The target is an acyl carrier protein from Nocardiopsis, possibly a single domain of the full protein.

Target sequence: MTDSVDGVSELRAWLIEEVARRTATDPRRVDPALPFSALGLTSRGAAELTGALEVHMGRPVPTLLAWQYPSIDTLARHLVTGAHPAAAAGPAPAAGAPAEEPFRR

Starting nanobody sequence (both chains are numbered sequentially, with no antibody scheme): QVQLVESGGGSVQAGGSLRLSCAASGSSFVVISMGWYRQAPGKQRELVAAILIQGNINYADFVKGRFTISRDNAKNTVYLQMNSLKPEDTAVYYCKAKVVGLDGGFGEGDYWGQGTQVTVSS

The predicted pose of the binder on its target:
Amino acid sequence: MTDSVDGVSELRAWLIEEVARRTATDPRRVDPALPFSALGLTSRGAAELTGALEVHMGRPVPTLLAWQYPSIDTLARHLVTGAHPAAAAGPAPAAGAPAEEPFRR
Amino acid sequence: QVQLVESGGGSVQAGGSLRLSCAASGSSFVVISMGWYRQAPGKQRELVAAILIQGNINYADFVKGRFTISRDNAKNTVYLQMNSLKPEDTAVYYCKAKVVGLDGGFGEGDYWGQGTQVTVSS
Repeated sequence: MTDSVDGVSELRAWLIEEVARRTATDPRRVDPALPFSALGLTSRGAAELTGALEVHMGRPVPTLLAWQYPSIDTLARHLVTGAHPAAAAGPAPAAGAPAEEPFRR
Repeated sequence: QVQLVESGGGSVQAGGSLRLSCAASGSSFVVISMGWYRQAPGKQRELVAAILIQGNINYADFVKGRFTISRDNAKNTVYLQMNSLKPEDTAVYYCKAKVVGLDGGFGEGDYWGQGTQVTVSS
């Protein structure tokens, strides 16, 4: 398995499979450019996805990222190419709701 | 608001054992996952072990069967049994919980414990 410059592609593929499982859809029908809400992912499902991502990647994945990068493509790109978890990612204050709601309640 | 209360850290000799525990308390939330991260001096915080509400468990590769995570769902408490400790396990261990709010609330997010020091002497 290769790991280098194709890190975004590999994480994208993993996310496609994971979203498909959580929405009970065919992975081939998961459009990675669509918002998670359009793919049928609930707010709880998005939070659970970030938990699964943490386990998969072995590093903290803040729940808010699913709101800030609300598609497979944007989330995968951010996680592979973005800044590493900051030192302030330790004890965090009780987080409020995201400024925008990409998911229905 | 969710609060995490950790216990069980301390100092041991190499080869020794410690058991960490972490209880999530508060009202109006569902715990999606709980787990343990660690941060050694000069290193990034890294996953040790996590357990999802569905019961799925994942361990970081460096654990190699030495640590066991378990959860008491009724108490929203997670445990980390750490055996065969090595000097490289020396770090601050943080409990982490992901939660969603029950009352249509938006208190969901990631909550961290204060951290507990684990020191393993050679």

All structures and binding effects here are computed predictions, not experimental measurements.

## Candidate 1: three loops at once

Combining p.Val30Tyr, p.Asn58Tyr and p.Asp110His makes a far poorer predicted binder than the starting design, our current lead. In the lead, CDR1's Val30 grazes target Arg44 and CDR2's Asn58 rests on target Val55. CDR3's Asp110 sits near the like-charged target Glu54, but it also packs against target Pro62 and Thr63 and hydrogen-bonds to the latter's side chain and backbone. Histidine may disrupt those bonds, or the tyrosines may be too bulky. The variant has no reliable pose to tell us which.

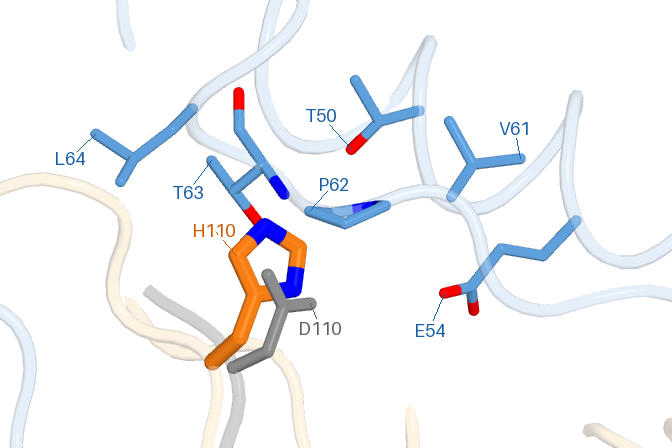
The p.Asp110His mutation laid onto the lead's pose near target Glu54, Pro62 and Thr63, with the old side chain gray, the new one orange and target residues blue. Throughout, dashed lines are the polar contacts of just the one model drawn; the description keeps to bonds found in a majority of the models.

## Candidate 2: glutamine at 104

With p.Gly104Gln, predicted affinity is essentially unchanged. This CDR3 glycine only brushes Arg105 at the target's C-terminus. The pose shifts and glutamine finds no lasting partner, suggesting a peripheral position. The starting design remains the current lead.

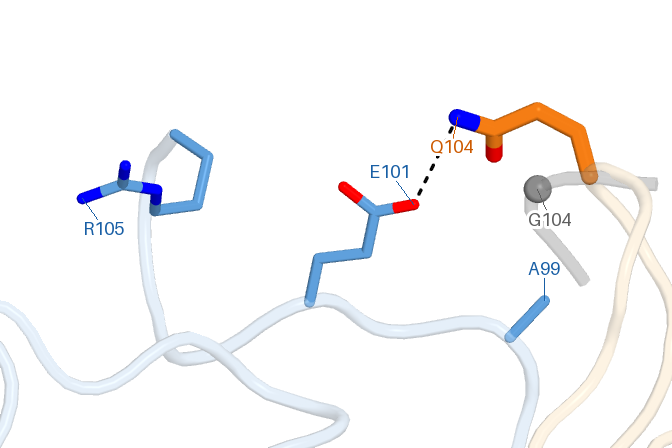
The p.Gly104Gln mutation with target Ala99, Glu101 and Arg105.

## Candidate 3: lysine at 109

The p.Gly109Lys variant is expected to be a weaker binder and is set aside. Gly109 of CDR3 lies just within reach of target Thr63, and the lysine version cannot be placed with confidence. A long, charged side chain may be awkward so close to the hydrogen bonds made by the binder's Asp110.

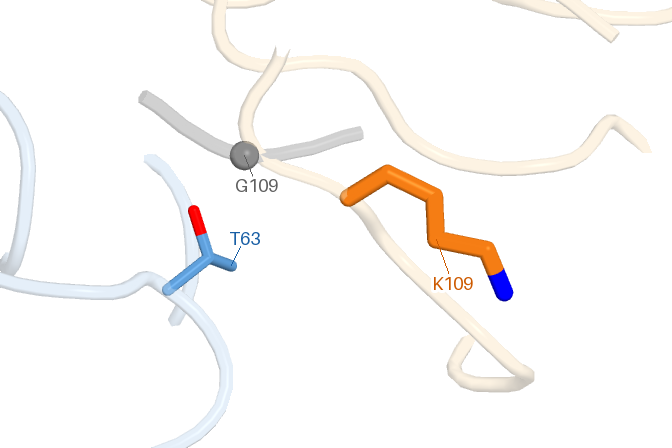
The p.Gly109Lys mutation beside target Thr63.

## Candidate 4: three CDR3 mutations

Together, p.Gly101Ser, p.Gly104Tyr and p.Asp110Gln make predicted affinity fall sharply. The two glycines had little or no contact with the target, whereas Asp110 held target Thr63. Glutamine removes the charge near target Glu54, but it is longer and may miss those hydrogen bonds. That makes position 110 a suspect again, although three simultaneous mutations and an uncertain pose cannot establish the cause.

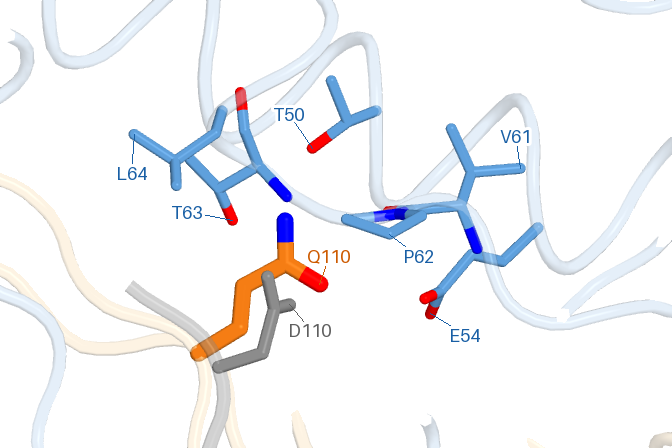
The p.Asp110Gln mutation laid onto the lead's pose, near target Glu54, Pro62 and Thr63.

## Candidate 5: a charge reversal at 96

On its own, p.Lys96Asp yields a poorer predicted binder. Lys96, at the base of CDR3, packs against target Glu54 and forms a salt bridge with it. No dependable pose emerges with aspartate. The likely explanation is electrostatic, since a short acidic side chain cannot keep that bridge and could repel the glutamate.

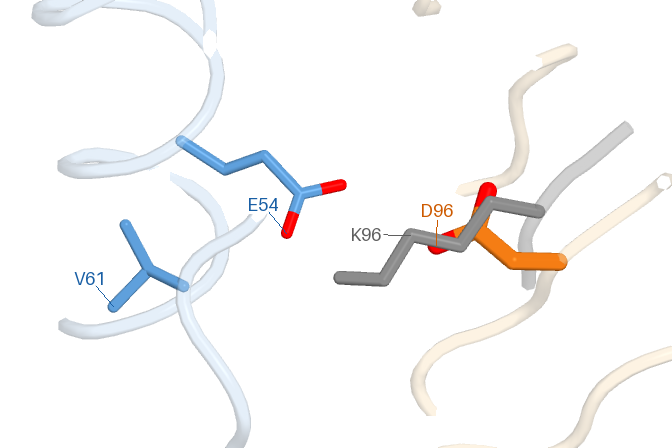
The p.Lys96Asp mutation with target Glu54 and Val61.

## Candidate 6: arginine and methionine in CDR3

Pairing p.Lys98Arg with p.Gly105Met gives what is expected to be a much weaker binder. Gly105 had no stable contact, but Lys98 is richly connected. On the target, it packs against Thr50, Gly51 and Glu54, forms a salt bridge with Glu54, and hydrogen-bonds to Thr50, Thr63 and the Val61 backbone. Arginine keeps the charge, yet its broad, flat tip may not fit where lysine's compact amine does. The pose is unresolved, and methionine could share the blame.

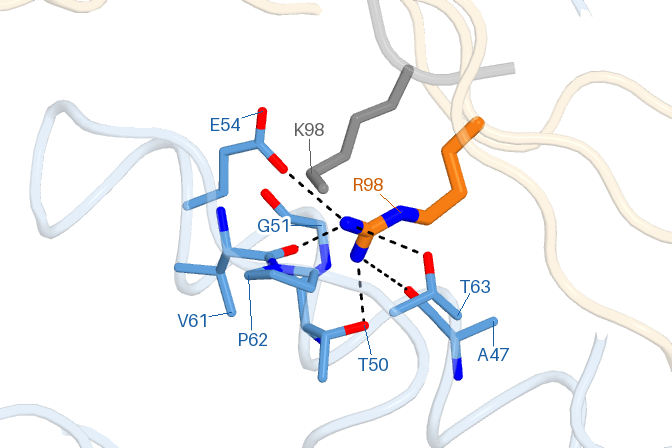
The p.Lys98Arg mutation among target Thr50, Gly51, Glu54, Val61 and Thr63.

## Candidate 7: leucine at 107

Predicted affinity holds about level with p.Gly107Leu. Neither glycine nor leucine at this CDR3 position makes steady contact with the target, so the added hydrophobic surface apparently has nothing to rest on. The current lead stays.

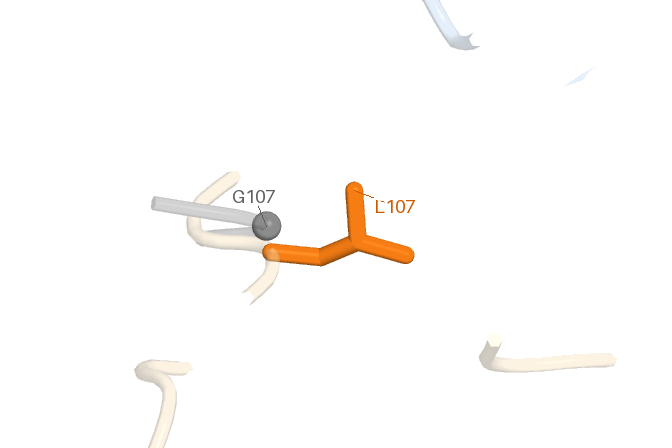
The p.Gly107Leu mutation, with the old binder laid onto the new pose and no target residue near enough to draw.

## Candidate 8: proline at 108

The p.Glu108Pro variant is neither a better nor a poorer predicted binder. Glu108 in CDR3 only skims target Trp67 and Gly96, while proline packs against target Ala47 and Thr63. Its ring suits those small side chains, but the new contacts bring no evident benefit, and the mutation is not kept.

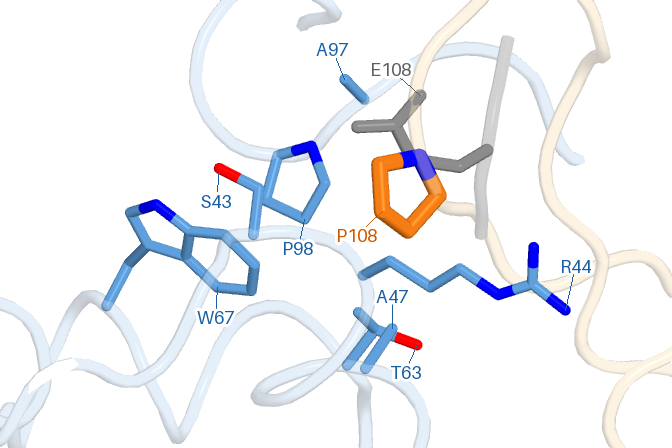
The p.Glu108Pro mutation with target Ala47, Thr63 and Trp67.

## Candidate 9: glutamine at 98

Predicted affinity falls with p.Lys98Gln, leaving the starting design as the current lead. This mutation tests the well-connected lysine alone, and the variant has no convincing pose. Glutamine can donate hydrogen bonds, but it is shorter and cannot form the salt bridge to target Glu54. Taken with candidate 6, this suggests the site wants both lysine's charge and its shape.

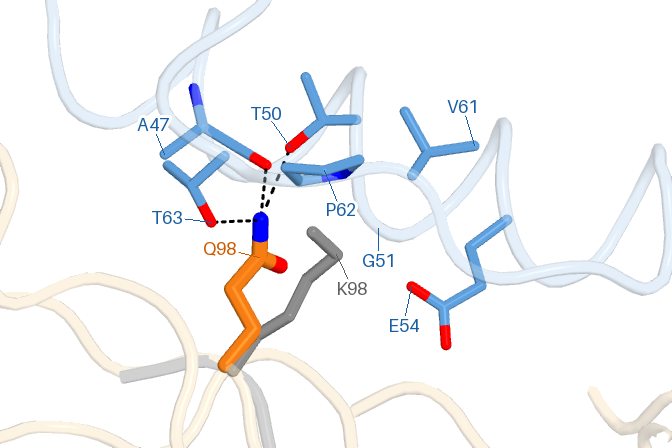
The p.Lys98Gln mutation among target Thr50, Glu54, Val61 and Thr63.

## Candidate 10: leucine at 32, isoleucine at 100

Introducing p.Ile32Leu and p.Val100Ile leaves predicted affinity about where it was. In CDR1, Ile32 packs against target Glu48, and leucine reaches target Ala47 too as the pose shifts. In CDR3, isoleucine lies against target Arg44 just as valine did. These conservative swaps seem to add little, and the pair is not adopted.

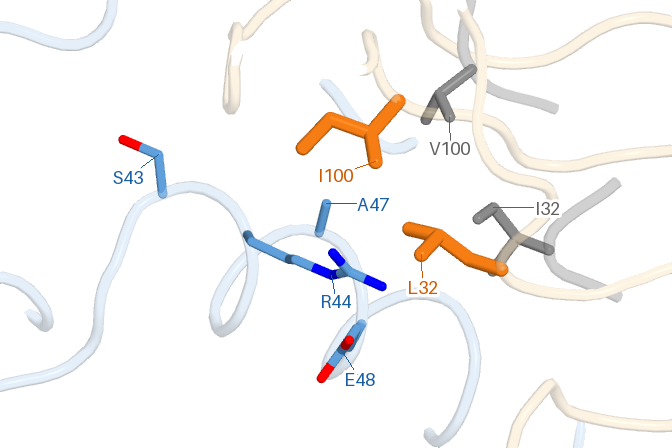
The p.Ile32Leu and p.Val100Ile mutations with target Ser43, Arg44, Ala47 and Glu48.

## Candidate 11: leucine at 32, tyrosine at 100

The combination of p.Ile32Leu and p.Val100Tyr is expected to be a stronger binder, and it becomes the current lead. The pose shifts, and Leu32 again covers target Ala47 and Glu48. Tyr100 extends valine's contact with target Arg44 to include Ser43. Only position 100 differs from candidate 10, so tyrosine makes the difference when Leu32 is present. Its broad ring plausibly offers the arginine a better surface than a small branched side chain does.

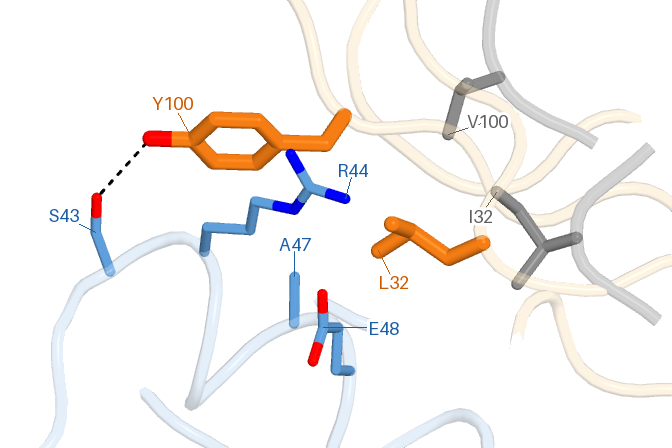
The p.Ile32Leu and p.Val100Tyr mutations with target Ser43, Arg44, Ala47 and Glu48.

## Candidate 12: aspartate at 104, tyrosine at 109

Adding p.Gly104Asp and p.Gly109Tyr to the current lead produces a far poorer predicted binder. Gly104 had no steady partner, Gly109 lightly touched target Thr63, and the variant lacks a trustworthy pose. Since lysine at 109 also fared poorly, crowding there is a reasonable guess, though the new negative charge at 104 may contribute.

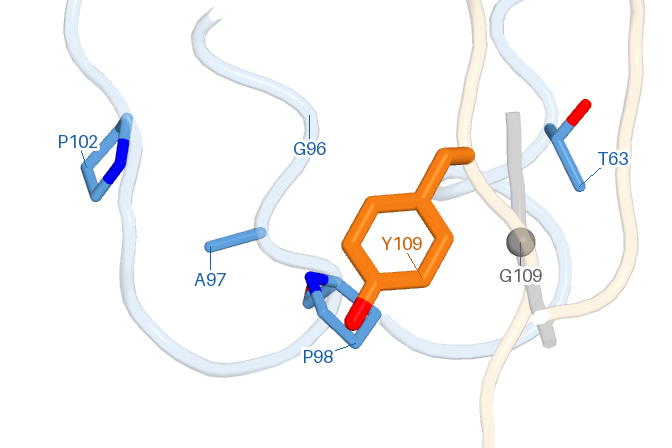
The p.Gly109Tyr mutation with target Thr63, Gly96, Ala97 and Pro98.

## Candidate 13: mutations at 58, 105 and 109

With p.Asn58Gly, p.Gly105Pro and p.Gly109Asn, predicted affinity rises, and all three pass into the new current lead. The binder's Asn58 had packed on target Val55 and hydrogen-bonded to its backbone, while glycine hardly reaches it. In the shifted pose, the binder's framework Leu47 meets that valine, and Tyr100 gains target Ala47.

In CDR3, Pro105 settles against target Trp67, where glycine had no steady contact, and Asn109 turns a glancing touch on target Thr63 into packing. Proline often sits well on aromatic rings, and asparagine may fit where larger residues do not. This candidate alone cannot divide the credit.

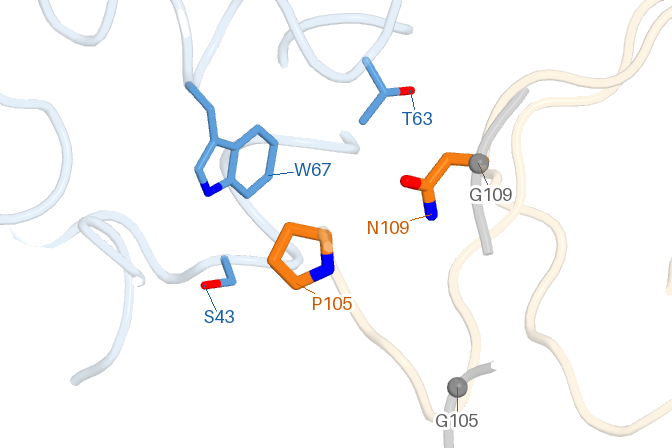
The p.Gly105Pro and p.Gly109Asn mutations near target Ser43, Thr63 and Trp67, with the old binder laid onto the new pose.

## Candidate 14: mutations at 100, 105 and 109

A variant carrying p.Tyr100Pro, p.Pro105Asp and p.Asn109Tyr is expected to be a much weaker binder. It replaces three packing residues at once: Tyr100 against target Ser43, Arg44 and Ala47, Pro105 against target Trp67, and Asn109 against target Thr63. No clear pose is found. Losing the aromatic ring at 100, putting a charge by the tryptophan or adding bulk at 109 could each be responsible.

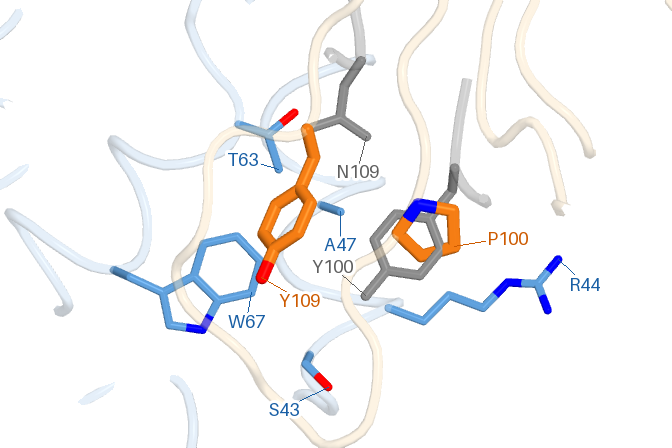
The p.Tyr100Pro and p.Asn109Tyr mutations with target Ser43, Arg44, Ala47, Thr63 and Trp67.

## Candidate 15: asparagine at 58

Restoring the original residue with p.Gly58Asn makes predicted affinity fall steeply. Asparagine packs against target Val55, which glycine only grazed, and the binder's Lys98 gains packing on target Glu54. However, two framework hydrogen bonds disappear: one from Tyr37 to the backbone of target Arg59, and one between the backbones of Leu47 and the target's own Gly58. Glycine therefore matters in the current lead and is kept, probably because it lets the framework sit closely against this target loop.

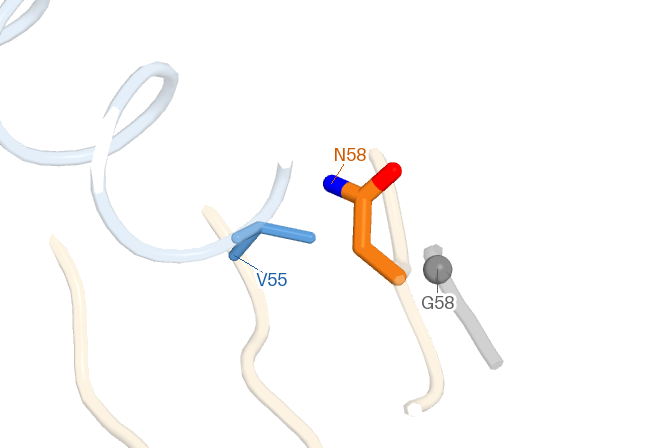
The p.Gly58Asn mutation beside target Val55.

## Candidate 16: arginine at 100

The p.Tyr100Arg variant is a much poorer predicted binder and is dropped. Tyrosine's packing on target Ser43, Arg44 and Ala47 gives way to a positive charge next to Arg44, which probably repels it. The pose shifts and the binder's Pro105 loses target Trp67. Extra packing by its Lys96 and Lys98 on target Glu54 does not compensate.

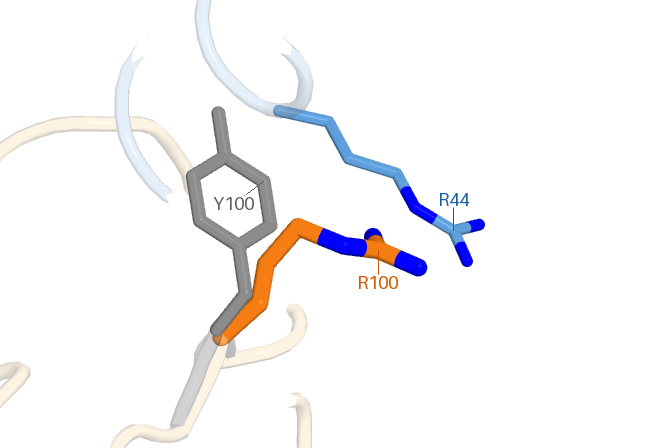
The p.Tyr100Arg mutation near target Arg44, with the old binder laid onto the new pose.

## Candidate 17: methionine at 107

With p.Gly107Met, the nanobody is expected to be a stronger binder and becomes the current lead. Like the glycine before it, methionine has no steady target contact. Three packing contacts even vanish, those of binder Leu47, Tyr100 and Pro105 with target Val55, Ala47 and Trp67 respectively. The contacts do not explain this gain, and leucine here made no difference in the starting design.

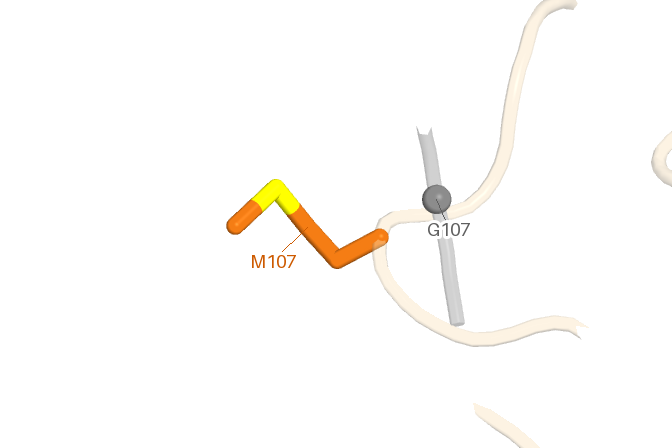
The p.Gly107Met mutation, with the old binder laid onto the new pose and no target residue close enough to show.

## The resulting design and what the target wants

Candidate 17 is the best design overall, a far better predicted binder than the start, with a confidently modelled interface. It carries p.Ile32Leu, p.Asn58Gly, p.Val100Tyr, p.Gly105Pro, p.Gly107Met and p.Gly109Asn.

Final sequence: QVQLVESGGGSVQAGGSLRLSCAASGSSFVVLSMGWYRQAPGKQRELVAAILIQGNIGYADFVKGRFTISRDNAKNTVYLQMNSLKPEDTAVYYCKAKVYGLDGPFMENDYWGQGTQVTVSS

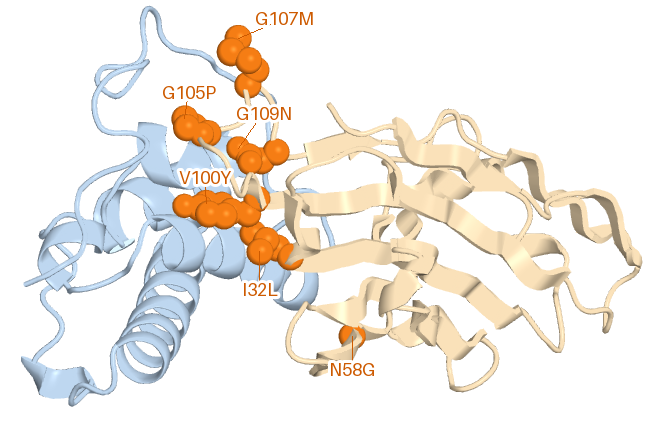
The whole final complex, with the target pale blue, the binder pale orange and side chains that differ from the start as orange spheres.

The predictions favor a polar core built around target Glu54 and Thr63. The binder's Lys96 and Lys98 both form salt bridges with Glu54, and Lys98 also hydrogen-bonds to target Thr50, Thr63 and the Val61 backbone. Binder Asp110 looks worth keeping for its bonds to Thr63 despite the nearby like charge, though it was never mutated alone.

Around that core, they favor tyrosine at binder position 100 against target Ser43 and Arg44, with hydrophobic Leu32 on target Ala47 and Glu48, and Leu52 on target Ala52 and Val55. The framework contributes too: Tyr37, Leu47 and Trp112 hold the target loop from Gly58 to Pro60, and glycine at binder position 58 appears to give them room. A modest side chain such as asparagine seems to suit 109. Pro105 and Met107 belong to the best design but have no clear role at its interface.

The predictions argue against removing either lysine's charge, placing a positive charge beside target Arg44, or restoring asparagine at binder position 58. Less certainly, they also disfavor large side chains at 109, arginine at 98 and replacing Asp110.